# Editing an antibody against a GRAM domain-containing protein

Let me begin with an arginine. It sat on a loop of the target, next to an isoleucine, and both chains of the starting antibody reached for it. The target was a GRAM domain-containing protein from Sporomusaceae, possibly just one domain of it.

Here is the target sequence: MYQFPLEESERILRKSLASMTTEGDSFNGAIYLTNERIVFVGYLLEITNKYLEEVPLEHIEAIAPATSLWLIPNAIVLKTIRGRSLKFVVGGRDAWLNEIKLQQRNIGVR

And here is the starting antibody Fv: VH: QVQLQQSAAELARPGASVKMSCKASGYMSISLYIHWVKQRPGQGLEWIGYIIPLLDKIEYNQNFKDKTTLTADKSSSTAYMQLNSLTSEDSAVYYCARLNWDPRNRYWGQGTLVTVSA VL: DIVLTQSPASLAVSLGQRATISCRASESVTYRIVHLFNWFQQTPGQPPKLLIYGASRLKSGVPARFSGSGSGTDFSLNIHPMEEDDTAMYFCQQDIQGRITFGGGTKLEIK

The two are predicted to dock like this:
Amino acid sequence: MYQFPLEESERILRKSLASMTTEGDSFNGAIYLTNERIVFVGYLLEITNKYLEEVPLEHIEAIAPATSLWLIPNAIVLKTIRGRSLKFVVGGRDAWLNEIKLQQRNIGVR
Amino acid sequence: QVQLQQSAAELARPGASVKMSCKASGYMSISLYIHWVKQRPGQGLEWIGYIIPLLDKIEYNQNFKDKTTLTADKSSSTAYMQLNSLTSEDSAVYYCARLNWDPRNRYWGQGTLVTVSA
Amino acid sequence: DIVLTQSPASLAVSLGQRATISCRASESVTYRIVHLFNWFQQTPGQPPKLLIYGASRLKSGVPARFSGSGSGTDFSLNIHPMEEDDTAMYFCQQDIQGRITFGGGTKLEIK
Repeated sequence: MYQFPLEESERILRKSLASMTTEGDSFNGAIYLTNERIVFVGYLLEITNKYLEEVPLEHIEAIAPATSLWLIPNAIVLKTIRGRSLKFVVGGRDAWLNEIKLQQRNIGVR
Repeated sequence: QVQLQQSAAELARPGASVKMSCKASGYMSISLYIHWVKQRPGQGLEWIGYIIPLLDKIEYNQNFKDKTTLTADKSSSTAYMQLNSLTSEDSAVYYCARLNWDPRNRYWGQGTLVTVSA
Repeated sequence: DIVLTQSPASLAVSLGQRATISCRASESVTYRIVHLFNWFQQTPGQPPKLLIYGASRLKSGVPARFSGSGSGTDFSLNIHPMEEDDTAMYFCQQDIQGRITFGGGTKLEIK
């Protein structure tokens, strides 16, 4: 079971299995939405290494629907204010997108 | 939490090269970014660049691009920095540091002292 | 790259008084409500230690006598009241667009 530390008063609002692509590399893992951030925990077959990507909600510069292979509408592209681009393939993509946008409004972004 | 362990101090002559290491360790190993920072005695901090070992992504400060080479070994969670064509200006402590999205979770290695003397 | 200009380079402050350190960025390090701007403390022989992140947010465990303020290009670190343990070097730091730069540092001492 992969875990990541939560801050005081931080809670997980949504989680799902997902894949993430960044810098041309893809990872299988889990995506989490909290009231403060998006966290992706990627895992390798060997348990000694894993990839953690974290994006505070206020660091999201842009987020939009996207497609995976063969134009399947099951992805989200997220760009950060630090110039990173992250693509997530996740079930219930539109619900994820809407909930992320809702949480951005809750913290006063936009 | 994750700790960064750096290789021992180096004593080198002008014109030589040195290669130092930075190993991530702890009960949970998380590799995102390994940054390298130079600090000469009594002086400020200079960012050299970073490497993301799992992605083989490297970014250099332009001032260090010809001086330094960043590499990594994914299987051992170890990043390396090589300093080339050493001069007395390269005598410094070199830190590795891990960058997270949240600066509250930054971790610094203990530093590797490089001394260049004739 | 964004240049951070710290002032003063050296500062001596009596116990109990206020120390103020300034840092100016050559370009804005603020994106909307987010300030990609931090303050570090460094004692001799040790790596830097985070004090303030996001310009004004106090890291857990840092005494409340430390405070930060500013936005855009102009930022300040305040220490009030000054205590003996606060003798150290202080650095501002930014990481907008993922590229890090540091201020030149301020040596803070008890007068």

Every structure and binding effect I describe was computed, and none was measured. Numbering runs sequentially along each chain, without an antibody numbering scheme. I mark antibody residues as heavy or light, and unmarked residues belong to the target.

That arginine, Arg82, formed a salt bridge with light Asp95 and a hydrogen bond with the backbone of heavy Asn100. Elsewhere, CDR-L1 gathered around Ile81, CDR-H2 lay against Phe27 and Tyr51, and CDR-H3 faced Glu7 and Glu54. At each step, a script edited the best design so far, which I call the parent sequence. Only edits that improved the prediction were kept.

## Step 1: light I96M

The predicted interaction between the target and the light I96M variant was unaffected. In CDR-L3, the isoleucine had only grazed Ile81, and the more flexible methionine found no lasting partner. I infer that this side chain had little to lose. The parent sequence stayed as it was.

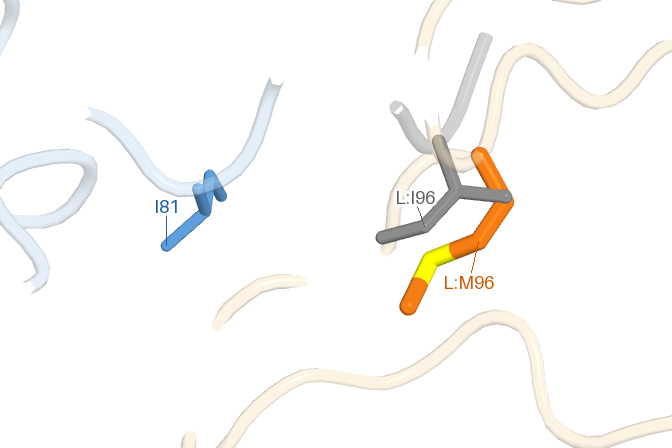
Light I96M is shown near target Ile81, with the old side chain gray, the new one orange and the target residue blue. Throughout, dashed lines are the polar contacts of just the one model drawn; the text goes by what most predictions agree on, which may be fewer bonds.

## Step 2: heavy N100Y + D102Y

Following heavy N100Y + D102Y, the antibody was predicted to bind more strongly. In CDR-H3, heavy position 100 gave up its backbone bond to Arg82, and its new ring lay against Glu54 and hydrogen-bonded to that residue's backbone. Heavy Asp102 had lacked a stable partner, whereas heavy Tyr102 nestled against Glu7, Arg37 and Pro56.

A neutral ring plausibly suited this glutamate-rich area better than another acid, though this step could not divide the credit. Both edits entered the parent sequence.

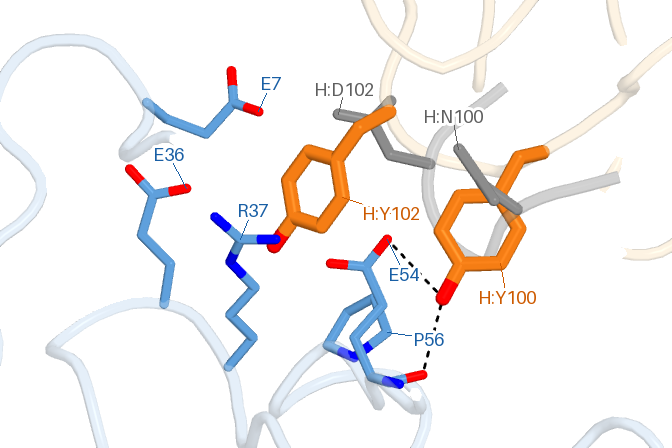
Heavy N100Y + D102Y is shown with target Glu7, Glu36, Arg37, Glu54 and Pro56.

## Step 3: heavy L54Y

By the model's reckoning, the heavy L54Y variant was about as good a binder as the parent sequence. The CDR-H2 leucine had rested on Tyr51. Tyrosine also reached Phe27, Leu44, Ile47 and Lys50, and hydrogen-bonded to the Asn49 backbone. Notice that a wider footprint brought no clear advantage, so the leucine stayed.

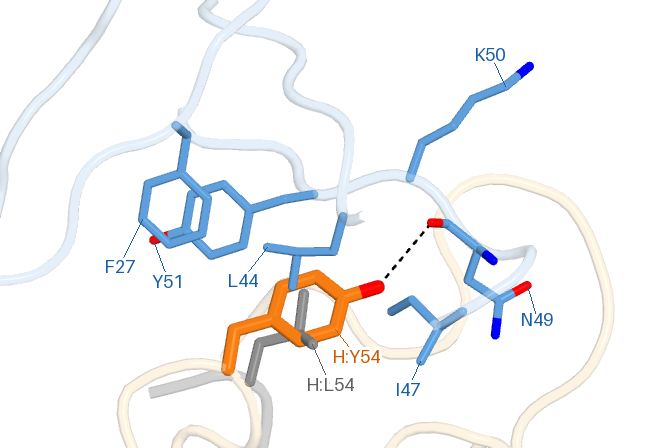
Heavy L54Y is shown with target Phe27, Leu44, Ile47, Asn49, Lys50 and Tyr51.

## Step 4: heavy Y100N + R104Y

The way I read the prediction, heavy Y100N + R104Y was a non-event for binding. Heavy Asn100 only brushed Glu54 and Arg82. Heavy Tyr104 lost the arginine's salt bridge to Glu7, but replaced a like-charge encounter with Arg37 by hydrogen bonds to Arg37 and Glu54. Gains and losses may have cancelled, and neither edit was kept.

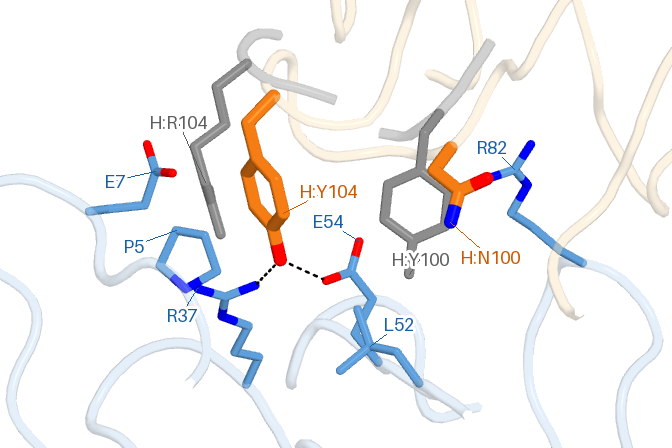
Heavy Y100N + R104Y is shown with target Pro5, Glu7, Arg37, Glu54 and Arg82.

## Step 5: heavy I30E + L32A

With heavy I30E + L32A, the modelled complex seemed just as tightly bound. In CDR-H1, heavy Glu30 kept the isoleucine's contact with Asn49 but lost Tyr51. Heavy Ala32 met Tyr51, where the leucine had only skimmed Leu52. The loop apparently redistributed its contacts, and the parent sequence stood.

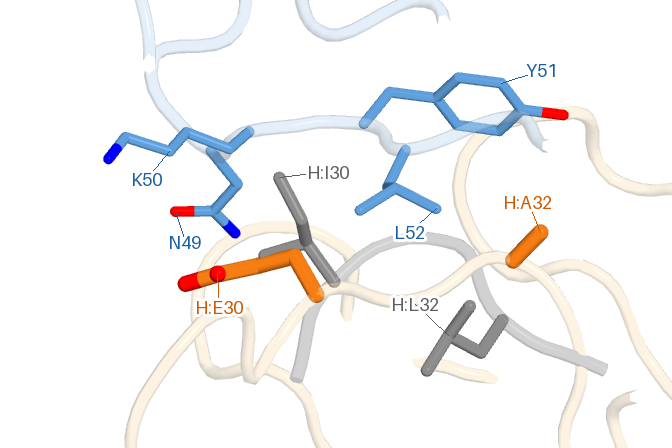
Heavy I30E + L32A is shown with target Asn49, Lys50, Tyr51 and Leu52.

## Step 6: heavy M28T

The computed interaction between the target and the heavy M28T variant was essentially unchanged. This CDR-H1 methionine had spanned Pro5 and Leu52, while the shorter threonine reached only Leu52. Neighbouring heavy Tyr27 also settled against Leu52, perhaps making up the difference. The edit was set aside.

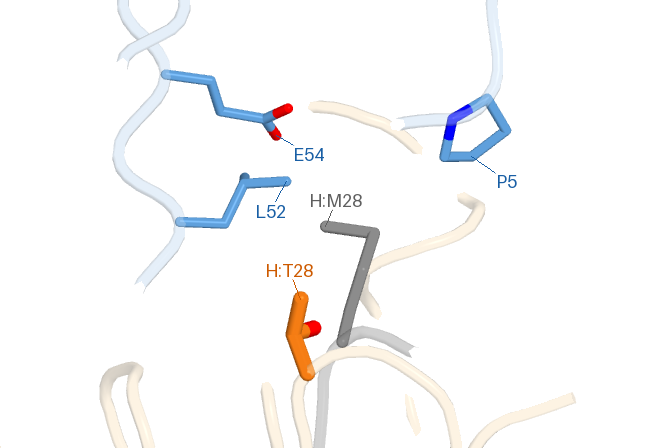
Heavy M28T is shown with target Pro5, Leu52 and Glu54.

## Step 7: heavy Y27W + I30T

Following heavy Y27W + I30T, the antibody was expected to bind about as strongly as before. The larger ring at heavy position 27 met Gln3 and Phe4 in place of Pro5. Heavy Thr30 stayed on Asn49, exchanging the Tyr51 contact for a hydrogen bond to the Lys50 backbone. These looked like even trades, and neither was retained.

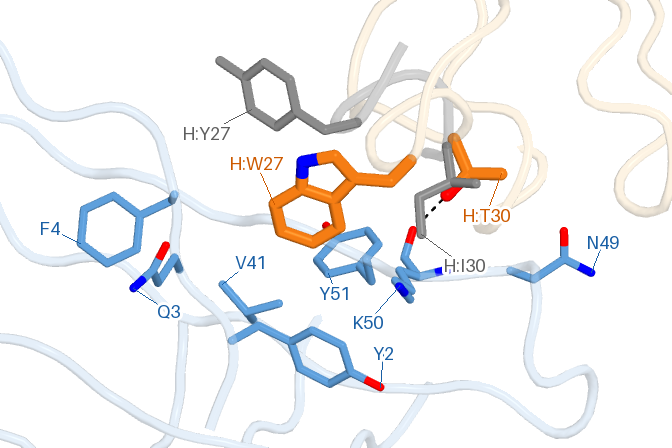
Heavy Y27W + I30T is shown with target Gln3, Phe4, Asn49, Lys50 and Tyr51.

## Step 8: heavy Y100K

The model judged the heavy Y100K variant about as good a binder as the parent sequence. Lysine lost the tyrosine's hold on Glu54 and, despite its complementary charge, hardly reached Glu53 or Glu54. Heavy Tyr100 stayed, but it looked dispensable, which suggested that heavy Tyr102 had mattered more in step 2.

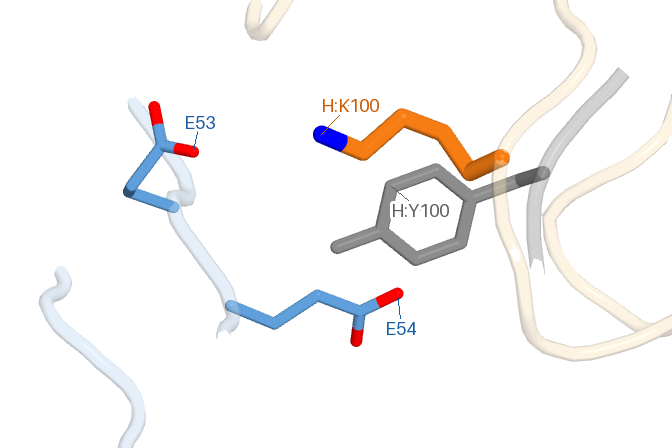
Heavy Y100K is shown with target Glu53 and Glu54.

## Step 9: heavy Y33T + Y102M

As I see it, heavy Y33T + Y102M was a loss for predicted binding. In CDR-H1, heavy Tyr33 had made only glancing contact with Arg84, and threonine made no steady contact. Heavy Met102 kept Glu7 but let go of Arg37 and Pro56. I suspect a flexible chain was a poor substitute for that flat ring, although either edit could have contributed. Both were dropped.

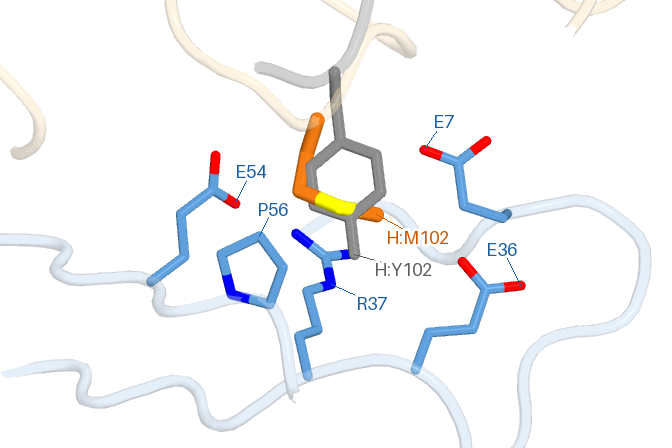
Heavy Y102M is shown with target Glu7, Arg37 and Pro56.

## Step 10: heavy Y100N + R104L

With heavy Y100N + R104L, the computed complex seemed as tightly bound as before. Heavy Asn100 again scarcely met Glu54. Heavy Leu104 gave up the salt bridge but lay along Pro5, Leu6 and Glu7, bonding to Glu7 through its own backbone. A positive charge there therefore appeared optional. The parent sequence was unchanged.

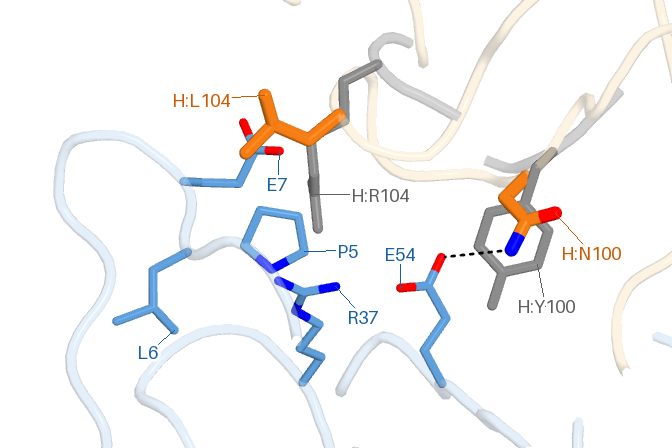
Heavy Y100N + R104L is shown with target Pro5, Leu6, Glu7, Arg37 and Glu54.

## Step 11: heavy Y102D + light Q97G

The predicted interaction between the target and the heavy Y102D + light Q97G variant suffered. Aspartate forfeited the ring's contacts with Glu7, Arg37 and Pro56, and put a negative charge near Glu7 and Glu54. Light Gln97 had only grazed Arg82, so glycine removed little contact, though it may have loosened CDR-L3. Lost packing and repulsion seem to me the likelier causes. Neither edit survived.

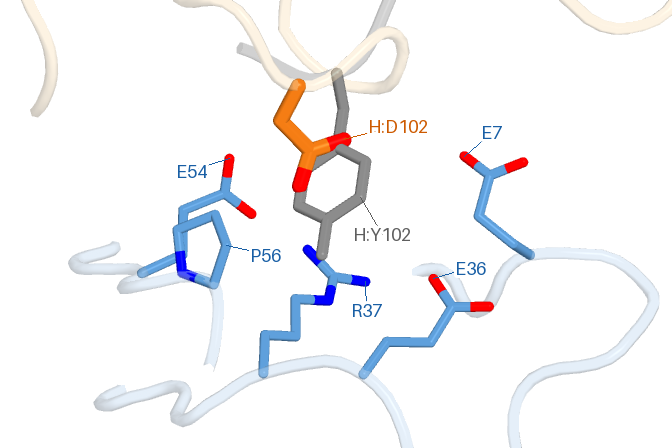
Heavy Y102D is shown with target Glu7, Arg37, Glu54 and Pro56.

## Step 12: heavy S31K + Y102H

Following heavy S31K + Y102H, the antibody was predicted to bind more weakly. In CDR-H1, heavy Ser31 had touched Tyr51, whereas lysine brought a positive charge close to Arg84. Heavy His102 retained only Glu7 from the tyrosine's partners. Repulsion, the smaller ring or both could explain the decline, and the pair was discarded.

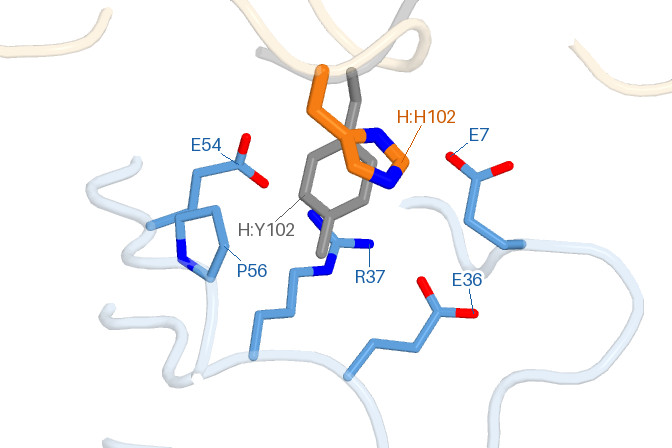
Heavy Y102H is shown with target Glu7, Arg37 and Pro56.

## Step 13: heavy Y102V + light V34G

By the model's reckoning, the heavy Y102V + light V34G variant was a weaker binder than the parent sequence. Heavy Val102 lost the ring's packing and merely skimmed Glu54 and Pro56. In CDR-L1, glycine removed the side chain that had fitted against Glu58, His59 and Ile81. Separate patches were stripped at once, so I cannot blame either alone. Neither edit was kept.

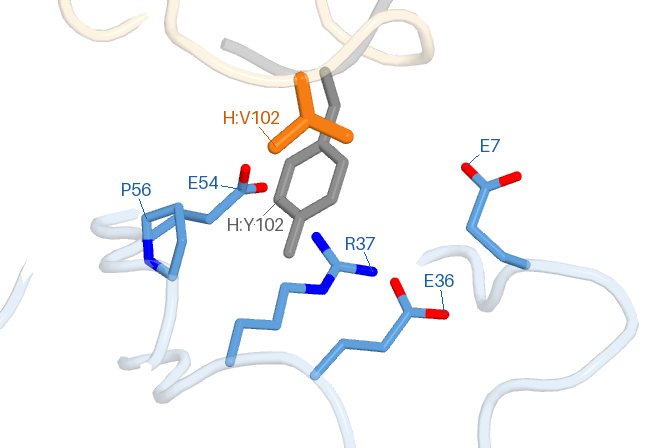
Heavy Y102V is shown with target Glu7, Arg37, Glu54 and Pro56.

## Step 14: light D95T

The way I see it, light D95T was a loss for modelled binding. Threonine still hydrogen-bonded to Arg82, but a neutral hydroxyl could not reproduce the aspartate's salt bridge. Heavy-chain contacts with Thr22 and Glu54 also slipped. This single edit pointed to a role for the charge, and the aspartate stayed.

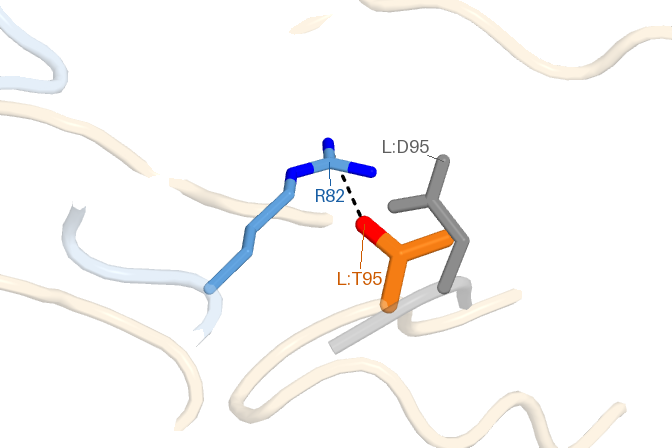
Light D95T is shown with target Arg82.

## Step 15: light G98Q

With light G98Q, the predicted complex seemed more tightly bound. This CDR-L3 glycine had made no lasting contact, while glutamine was long enough to lie against Arg82. Across the interface, heavy Tyr27 left Pro5, and both it and heavy Ile30 gained backbone-to-backbone hydrogen bonds with Lys50. The benefit may have come from cradling the arginine, from reseating CDR-H1, or both. The edit joined the parent sequence.

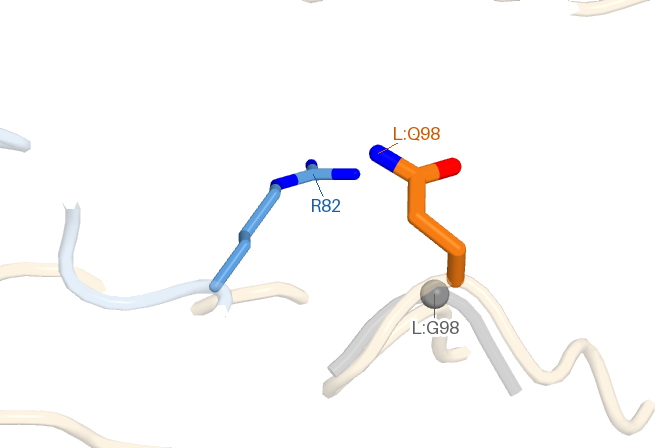
Light G98Q is shown with target Arg82.

## Step 16: heavy L54D

The computed interaction between the target and the heavy L54D variant suffered. In the updated parent sequence, the leucine sat against Phe27, Leu44 and Tyr51. Aspartate kept only Tyr51, and the CDR-H1 backbone bonds to Lys50 disappeared. Since tyrosine had been tolerated here, I infer that this greasy patch suited a bulky, uncharged partner. The leucine remained.

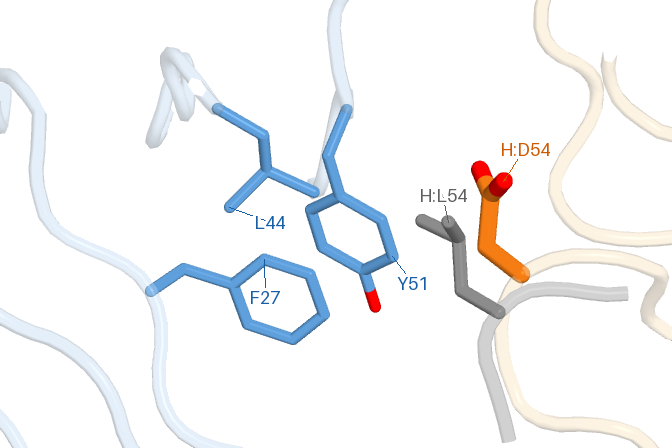
Heavy L54D is shown with target Phe27, Leu44 and Tyr51.

## Step 17: heavy W101P

Following heavy W101P, the antibody was predicted to bind far more weakly. The CDR-H3 tryptophan had covered Pro56 and His59 while its backbone hydrogen-bonded to Glu54. Proline simply leaned on Glu54. It has no broad aromatic face, lacks a backbone amide hydrogen and restricts loop shape, any of which could have mattered. The edit was rejected.

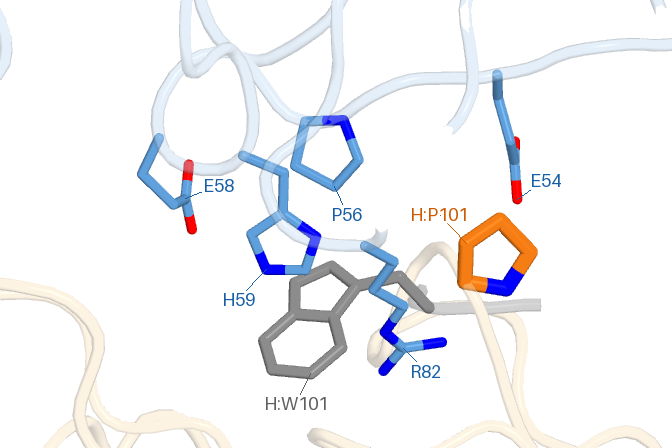
Heavy W101P is shown with target Glu54, Pro56, Glu58, His59 and Arg82.

## Step 18: light D95N

In the model's view, the light D95N variant was a far weaker binder than the parent sequence. Asparagine, nearly the shape of aspartate, hydrogen-bonded to Arg82 through side chain and backbone, but the salt bridge was gone. CDR-H1 also lost contacts with Phe4, Val41 and Lys50. As with threonine, the missing charge was the likely cause, though that alone does not explain the larger drop. The aspartate was retained.

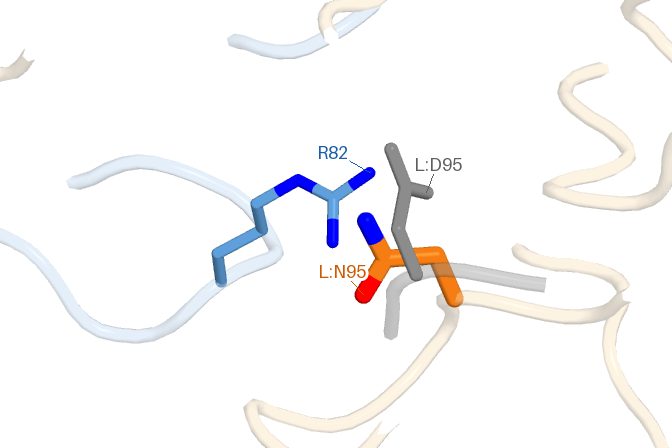
Light D95N is shown with target Arg82.

## Heavy N100Y + D102Y with light G98Q

The best design overall carried heavy N100Y + D102Y and light G98Q. It was predicted to bind far better than the starting antibody, with moderate confidence in the modelled interface.

Here is its sequence: VH: QVQLQQSAAELARPGASVKMSCKASGYMSISLYIHWVKQRPGQGLEWIGYIIPLLDKIEYNQNFKDKTTLTADKSSSTAYMQLNSLTSEDSAVYYCARLYWYPRNRYWGQGTLVTVSA VL: DIVLTQSPASLAVSLGQRATISCRASESVTYRIVHLFNWFQQTPGQPPKLLIYGASRLKSGVPARFSGSGSGTDFSLNIHPMEEDDTAMYFCQQDIQQRITFGGGTKLEIK

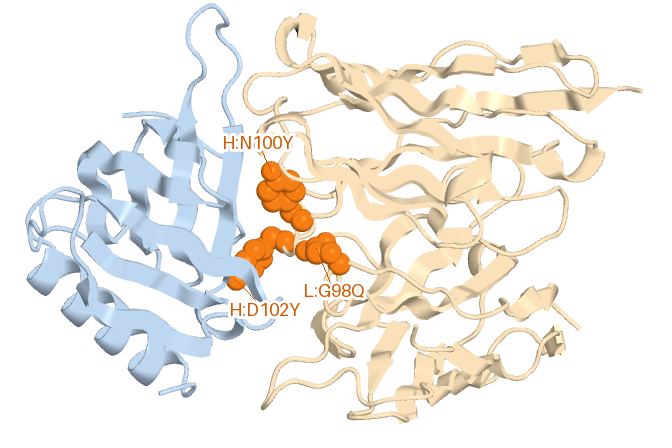
The whole final complex is shown with the target pale blue, the binder pale orange and the side chains that differ from the start as orange spheres.

So what did this target want? At Arg82, the predictions favored a negative charge from light Asp95, with light Gln98 lying alongside. Around Pro56, they favored large aromatics: heavy Trp101 toward His59, and heavy Tyr102 toward Glu7 and Arg37. Every replacement of that tyrosine fared worse, though each came with a second edit. At Phe27, Leu44 and Tyr51, they favored leucine or tyrosine at heavy position 54. Hydrophobic light Val34 may also have helped near Ile81, but it was never tested alone.

Heavy positions 27, 28, 30, 32, 100 and 104 and light position 96 accepted the alternatives tried. What the predictions advised against was neutralizing light Asp95, putting proline at heavy position 101, shrinking heavy Tyr102, or placing an aspartate against the Phe27 patch or beside the target's Glu7 and Glu54.